# Nanobody variants against a Colwellia STAS/SEC14 domain-containing protein

The target is a STAS/SEC14 domain-containing protein from Colwellia.

Target sequence: MTIEHGDNTIILKENIIHITLKGSFNEYGAEEVSQKTSAIIKSLNQSKFLIFVDLSNLDGATPDAFNISNKFNEWLNGQNMVAKAIVITSQVIKSIDQQWVPSKAVQNIEYFDNEDDALVWLNKQI

Starting nanobody, numbered sequentially along the chain: EVQLLESGGGEVQPGGSLRLSCAASGFTLSDDRMSWYRQAPGKQREWVSTILPDGITGYAESVKGRFTISRDNAKNTLYLQMSSLRAEDTAVYYCAAARPVEGGRRGRAGDGPKYWGQGTLVTVKP

Co-folded model of the target and the binder:
């Protein structure tokens, strides 16, 4: 029996995949996020897309969860993602994410402290 | 008119080295996000490495420390230096070019890889 930790909401609105993560994540929770997001991306049949991620209520993640996130982002580097905006308010979590998820280094990513600025920036990427 | 032509593939023993080349014509290679992908028989195409116009590089975890992406701007050529090759590296390798997303200010949609080469086969003997 697997016990996932952390809450996710992942929905597609037009060409933007909206991801909201809350709480603390283990490897099972991170795997669920990756599986749901990849399924949506595959359903786009190679069409371009954007990702919006709200991490403002993320409390943390295990090292294994960060490793899963890095593997997912490695896969994402082969997909048609135009841009990704990340809302994050914790500088500690931001620093850890950047250190443990190096696959993001070649992505078109920007970080924001609020949703409005993130979405404005994302819509200019189209 | 835009063309990417891979070369340098072949058979190699485990632990061996190969250098793949991707000659570009019809555009300036250093202005684009340049990537290597690979596809083994019966598997999905996967991302291997990317070099950005500003020189930032990224690698899939499976090749980190063994593969090096580089470019020669004078020859308009992308390279993948592969060392410590393993059986799981056997695949057709593709180079791909994508226009970089302009610093979040473009009114035009960003793109995933717009141009692909025809591929070069790398076989690592059992």
């Amino acid at each position: 029996m697997t016990i996932e930790h952390g809450d996710n909401t992942i929905i597609l609105k037009e060409n933007i995949i909206h991801i909201t993560l809350k709480g603390s994540f283990n490897e099972y929770g991170a795997e669920e996020v990756s599986q749901k997001t990849s399924a949506i991306i595959k359903s786009l049949n190679q069409s371009k897309f954007l990702i919006f991620v709200d991490l403002s209520n993320l409390d943390g993640a295990t090292p294994d969860a960060f490793n899963i996130s890095n593997k997912f982002n490695e896969w994402l580097n082969g997909q048609n993602m135009v841009a990704k905006a990340i809302v994050i308010t914790s500088q500690v979590i931001k620093s850890i994410d950047q250190q443990w998820v190096p696959s993001k280094a070649v992505q078109n990513i920007e970080y924001f402290d609020n949703e409005d600025d993130a979405l404005v920036w994302l819509n200019k990427q189209i | 008119e835009v063309q990417l032509l891979e070369s340098g593939g072949g058979e190699v023993q485990p632990g061996g080295s190969l250098r793949l080349s991707c000659a570009a014509s019809g555009f300036t290679l250093s202005d684009d996000r340049m990537s290597w992908y690979r596809q083994a028989p019966g598997k999905q195409r996967e991302w291997v490495s990317t070099i950005l116009p500003d020189g930032i590089t990224g690698y899939a975890e499976s090749v980190k420390g063994r593969f090096t992406i580089s470019r020669d701007n004078a020859k308009n050529t992308l390279y993948l230096q592969m060392s410590s090759l393993r059986a799981e590296d056997t695949a057709v390798y593709y180079c791909a070019a994508a226009r970089p997303v302009e610093g979040g200010r473009r009114g035009r949609a960003g793109d995933g890889p717009k141009y692909w080469g025809q591929g070069t086969l790398v076989t690592v003997k059992p």

Every structure and effect reported here comes from computation, not measurement.

## Trial 1: Gly107His

If Gly107His is introduced, predicted binding is impaired relative to the starting design. Gly107, in the binder's CDR3 loop, has no stable contact with the target, and the variant cannot be placed reliably, so contacts do not explain the loss.

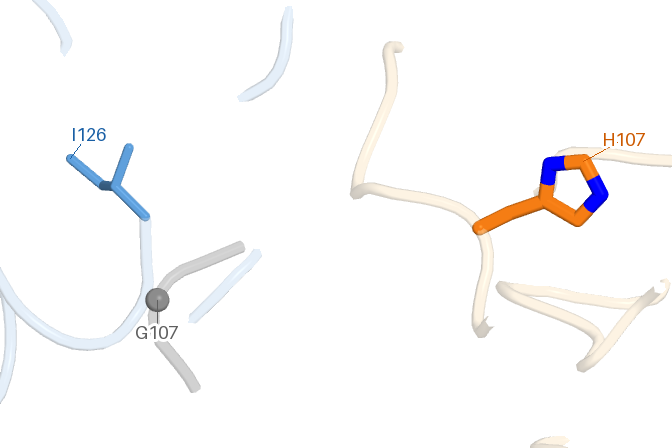
Gly107His laid onto the earlier pose, with the old side chain in gray, the new one in orange and target Ile126 in blue. The close-ups each come from a single predicted structure, whose polar contacts are dashed; some don't hold up in repeat predictions, and the text doesn't count them.

## Trial 2: Asp111Asn

Engineered into the starting design, Asp111Asn tightens predicted binding. In CDR3, Asp111 forms a salt bridge with target Lys48, whereas the similarly sized but neutral asparagine rests against target Val82. The charge pair therefore appears dispensable. This variant becomes the current lead.

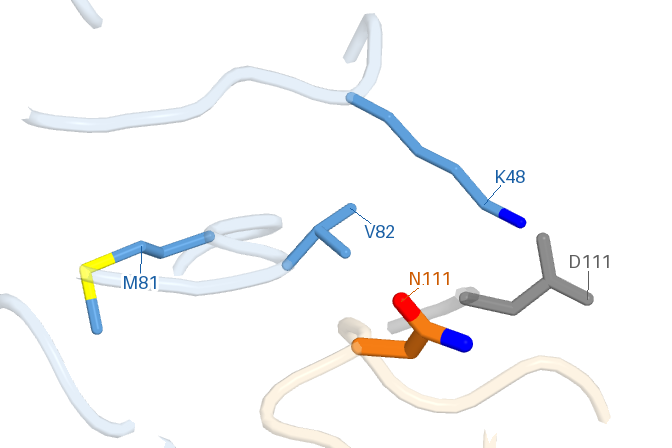
Asp111Asn with target Lys48, Met81 and Val82.

## Trial 3: Thr57Ile+Gly104Ser

With Thr57Ile+Gly104Ser in place, predicted binding rises sharply. Before and after mutation, CDR2 position 57 only grazes target Val106, and CDR3 position 104 only grazes target Gln125. The new contacts arise at binder Asn111, which gains a hydrogen bond to the backbone of target Leu76 and packing against target Asn77 and Met81. The benefit may thus be indirect, and neither mutation can be credited alone. Both are carried forward.

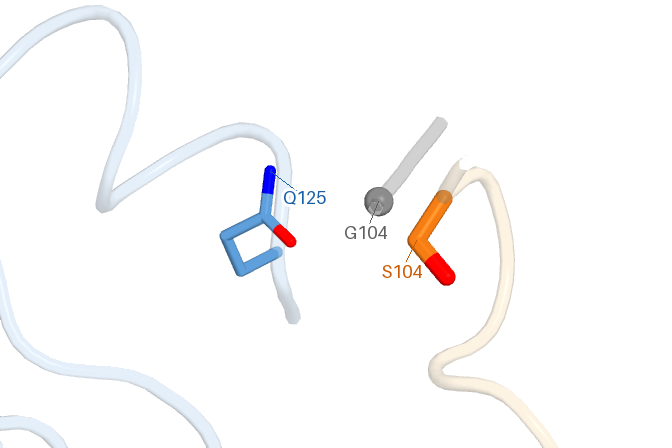
Gly104Ser with target Gln125.

## Trial 4: Arg108Asn

The Arg108Asn variant is predicted to engage the target less strongly than the current lead does. Arg108 in CDR3 lies against target Asn108, while its shorter replacement merely brushes target Val82. Binder Asn111 also loses its packing with target Met81. A new hydrogen bond from binder Arg106 to the backbone of target Ala105 apparently does not compensate.

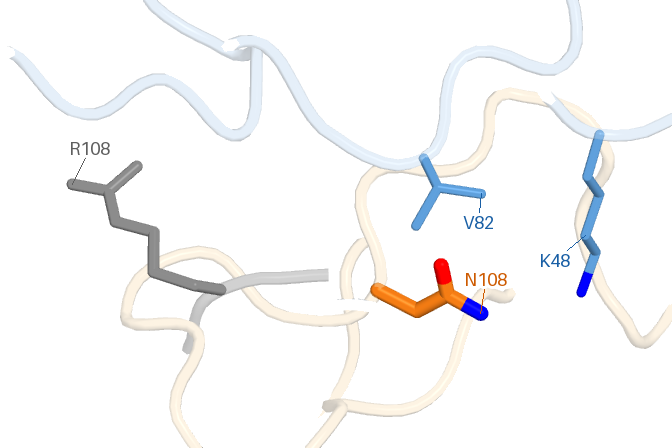
Arg108Asn with target Lys48 and Val82, the old binder laid onto the new pose.

## Trial 5: Gly110Leu

Gly110Leu is expected to weaken the complex greatly. Gly110 in CDR3 lightly touches target Met81 and Val82. Leucine makes fuller contact with Met81, but neighboring binder Asn111 loses its hydrogen bond to target Leu76 and its packing with Asn77 and Met81. The added bulk probably displaces a more valuable neighbor.

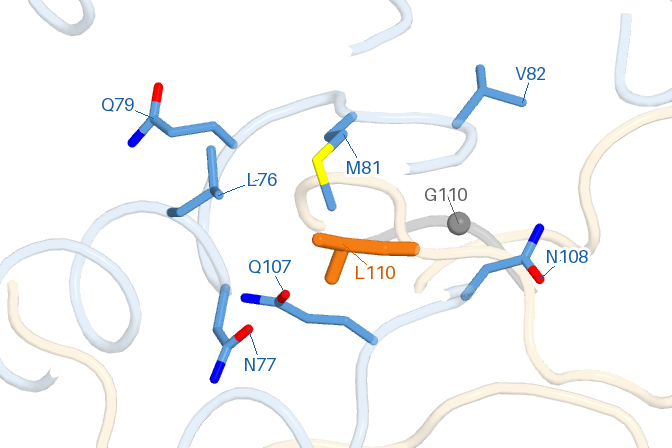
Gly110Leu with target residues including Leu76, Asn77, Met81 and Val82.

## Trial 6: Arg33Ser

Given Arg33Ser, expected binding is much diminished. Arg33 in CDR1 donates a hydrogen bond to the backbone of target Val106. Serine makes no persistent contact, presumably because it is too short to span the gap.

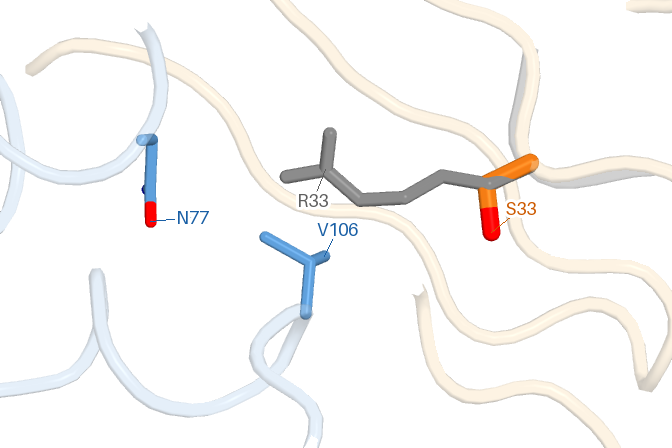
Arg33Ser with target Asn77 and Val106.

## Trial 7: Asn111Leu

If Asn111Leu is introduced, the prediction is weaker binding. Leucine keeps this CDR3 position's main-chain hydrogen bond with target Met81 and sits against target Leu76, Asn77, Met81 and Gln107. Lacking an amide, however, its side chain cannot hydrogen-bond to the Leu76 backbone. That polar link seems to be worth more than broader packing.

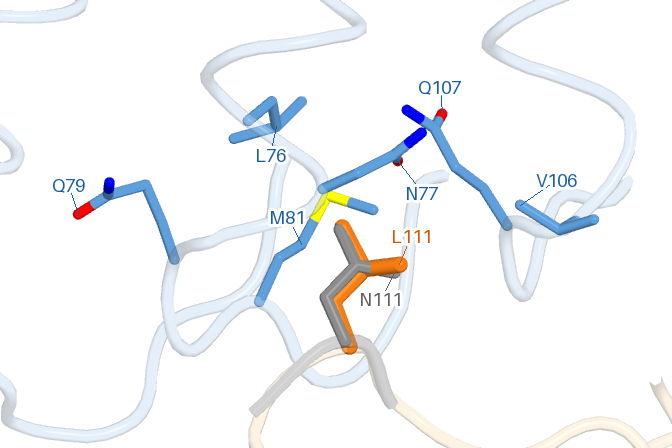
Asn111Leu with target residues including Leu76, Asn77, Met81 and Gln107.

## Trial 8: Leu52Val+Gly110Phe

Built into the current lead, Leu52Val+Gly110Phe loosens modelled binding substantially. Leu52 in CDR2 rests on target Val106, which the shorter valine scarcely reaches. Phe110, like the glycine it replaces, only skims target Met81 and Val82. Binder Arg33 loses its hydrogen bond to Val106, while binder Asn111 leaves target Leu76 and Asn77 and bonds to target Lys48. The effects of the two mutations cannot be separated.

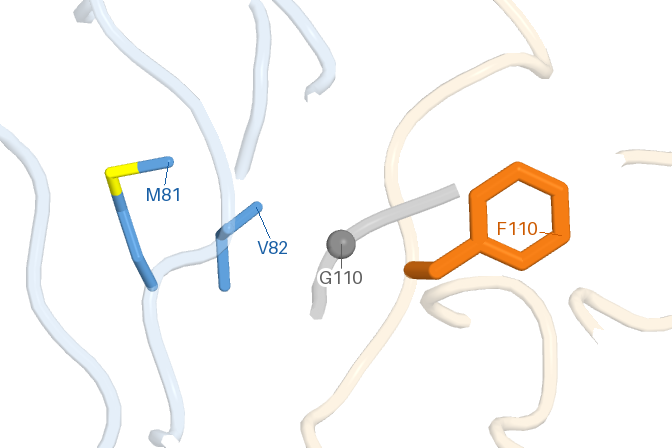
Gly110Phe with target Met81 and Val82.

## Trial 9: Arg33Met

With Arg33Met in place, predicted binding falls steeply. No reliable binding geometry emerges, so the new contacts are unknown. Methionine is long but cannot donate arginine's hydrogen bond to target Val106. Together with the serine result, this suggests that the position needs both reach and a donor group.

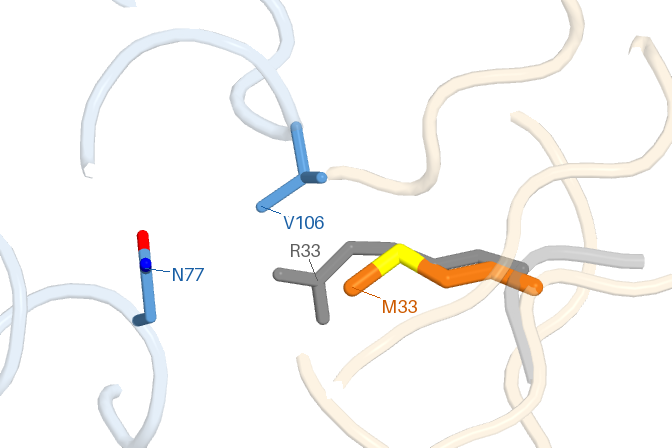
Arg33Met with target Asn77 and Val106.

## Trial 10: Leu52Thr

The Leu52Thr variant is computed to engage the target far less strongly than the current lead does. The smaller, more polar threonine still contacts target Val106, but binder Asn111 loses its hydrogen bonds with target Leu76 and Met81 and its packing against Asn77. Leucine in CDR2 may help hold the binder at an angle that lets CDR3 settle.

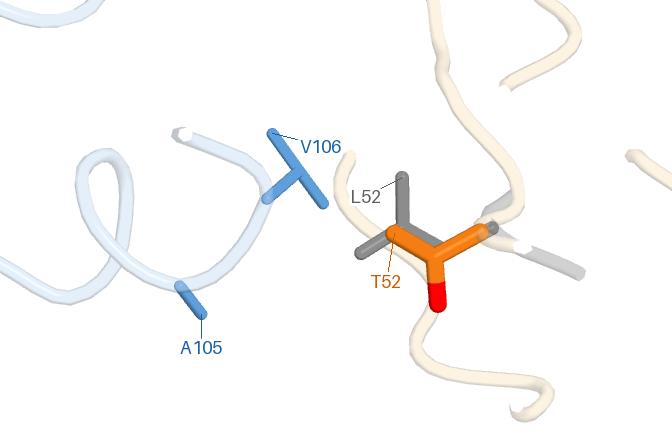
Leu52Thr with target Ala105 and Val106.

## Trial 11: Leu52Val+Gly58Val

Leu52Val+Gly58Val is expected to destabilize the complex severely. In the current lead, both CDR2 residues meet target Val106, Leu52 firmly and Gly58 marginally. The variant's placement is too uncertain to interpret. Leu52Val features in both this pair and that of trial 8, but neither isolates it.

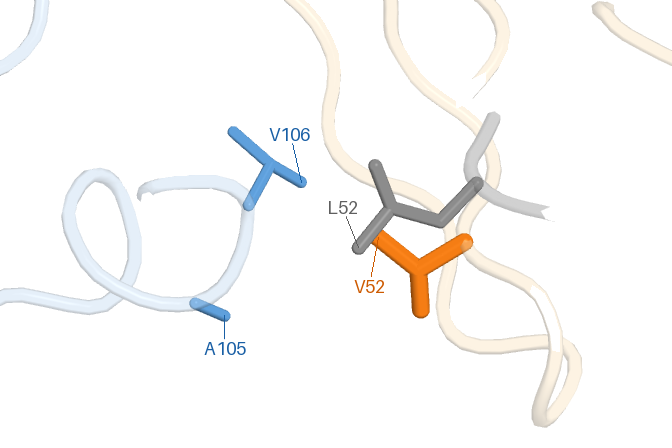
Leu52Val with target Ala105 and Val106.

## Trial 12: Leu52Pro

Given Leu52Pro, predicted binding is greatly reduced. The variant yields no dependable arrangement on the target. Proline lacks leucine's reach toward target Val106 and constrains the backbone, either of which could contribute.

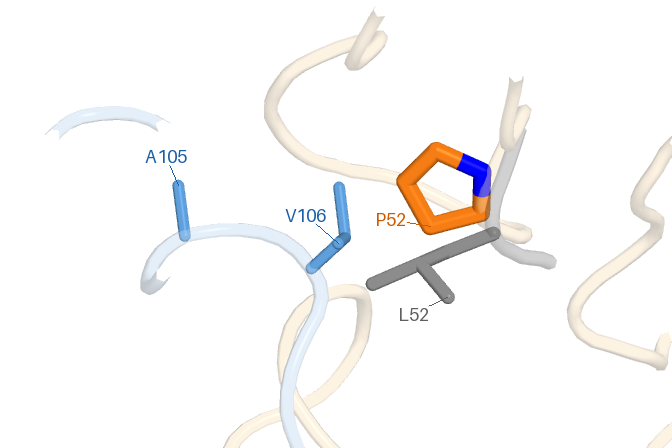
Leu52Pro with target Ala105 and Val106.

## Trial 13: Ala109Asn

If Ala109Asn is introduced, modelled binding is heavily impaired. This CDR3 position trades a glancing contact with target Asn108 for one with target Val82, and binder Asn111 no longer rests against target Asn77. A larger side chain may disturb the loop, although these modest changes only partly explain so large a loss.

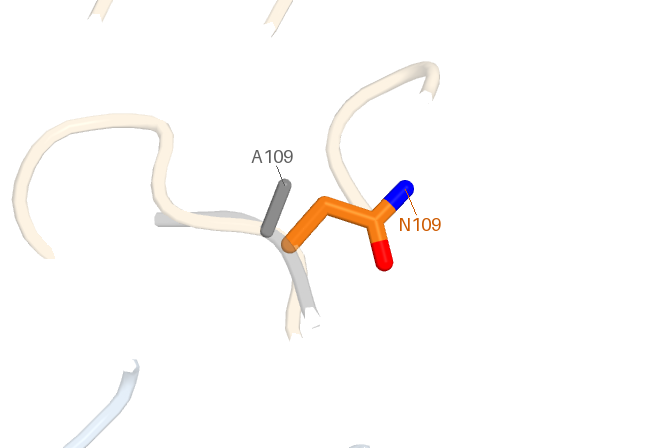
Ala109Asn, with no target residue close enough to be drawn.

## Trial 14: Gly112Ala

Engineered into the current lead, Gly112Ala strengthens predicted binding. Gly112 in CDR3 shares a main-chain hydrogen bond with target Gln79, whereas alanine nestles against target Lys48 and Asn80. Elsewhere, framework Tyr37 loses its hydrogen bond to the backbone of target Asn77, and binder Asn111 loses its packing with target Met81. The added methyl group's contacts appear to outweigh these costs, and the mutation is carried forward.

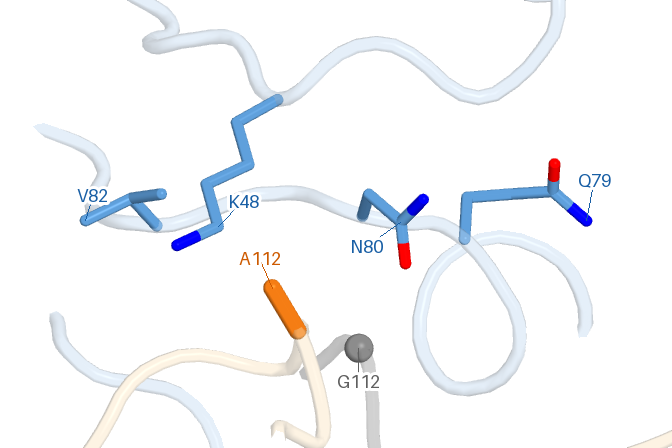
Gly112Ala with target Lys48, Gln79, Asn80 and Val82.

## Trial 15: Gly110Glu+Pro113Leu

With Gly110Glu+Pro113Leu in place, computed binding drops sharply, and the binder shifts on the target. In CDR3, Glu110 finds no stable partner, and position 113 exchanges a faint contact with target Asn80 for one with target Lys48. Binder Arg108, Asn111 and Ala112 lose interactions with target Gln107, Met81 and Asn80, respectively. Hydrogen bonds gained between binder Tyr37 and target Asn77, and between binder Ala112 and target Lys48, seem insufficient to offset this. Either mutation, or both, could be responsible.

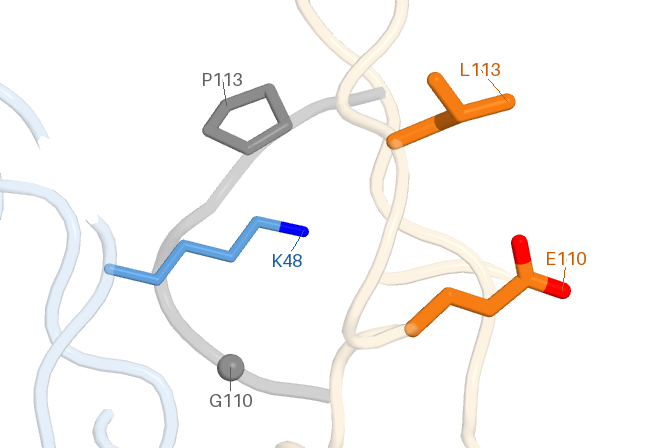
Gly110Glu+Pro113Leu with target Lys48, the old binder laid onto the new pose.

## Trial 16: Arg108Asn

The Arg108Asn variant, now also carrying Ala112, is predicted to bind less strongly than the current lead. Here binder Arg108 hydrogen-bonds to the backbones of target Ala105 and Gln107 and lies against target Asn108. Asparagine retains the packing but neither bond, probably for lack of reach. The outcome agrees with trial 4.

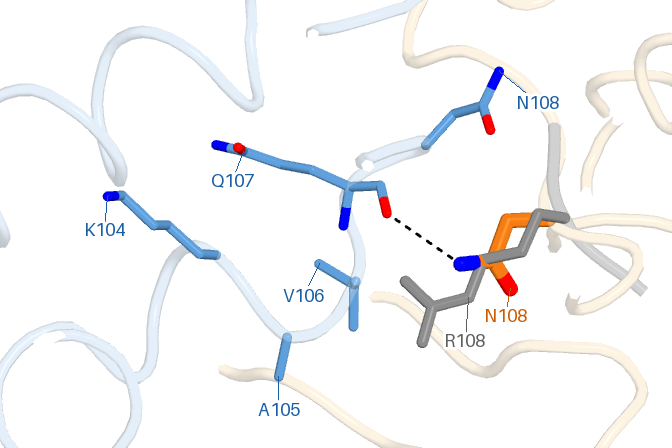
Binder mutation Arg108Asn with target residues Lys104 through Asn108.

## Thr57Ile+Gly104Ser+Asp111Asn+Gly112Ala

The best design overall is that of trial 14, which combines these four mutations. It is predicted to bind far better than the starting design, and its interface is modelled with confidence.

Final sequence: EVQLLESGGGEVQPGGSLRLSCAASGFTLSDDRMSWYRQAPGKQREWVSTILPDGIIGYAESVKGRFTISRDNAKNTLYLQMSSLRAEDTAVYYCAAARPVEGSRRGRAGNAPKYWGQGTLVTVKP

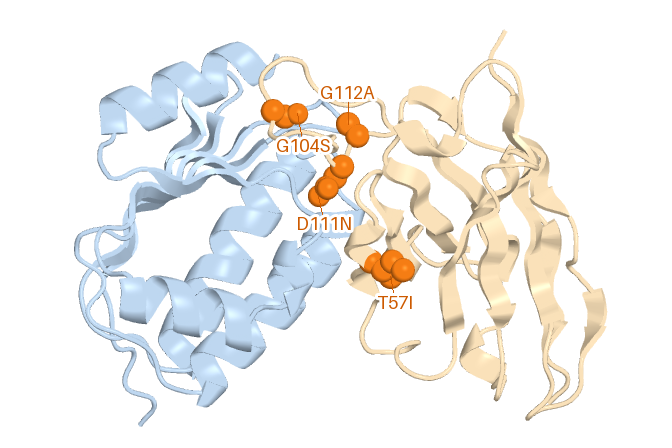
The final complex, with the target in pale blue, the binder in pale orange and side chains that differ from the start as orange spheres.

The predictions favor a binder that offers hydrogen bonds to the target's backbone. Long arginines at binder positions 33 and 108 reach the target's Ala105 to Gln107 stretch, and a neutral amide at 111 bonds to target Leu76. Target Val106 provides a nonpolar center for binder Trp47, Thr50 and Leu52, with leucine preferred at 52. Binder Ala60 and Glu61 also meet target Glu74, and binder Arg105 forms a salt bridge with target Glu110, although no trial tests these contacts.

Elsewhere in the binder, the predictions favor keeping Ile57 and Ser104 as a pair and using small CDR3 residues: glycine at 107 and 110, and alanine at 109 and 112. They argue against adding bulk at 107, 109 or 110, replacing either backbone-binding arginine, shortening Leu52, or trading the amide of Asn111 for a negative charge or extra hydrophobic packing.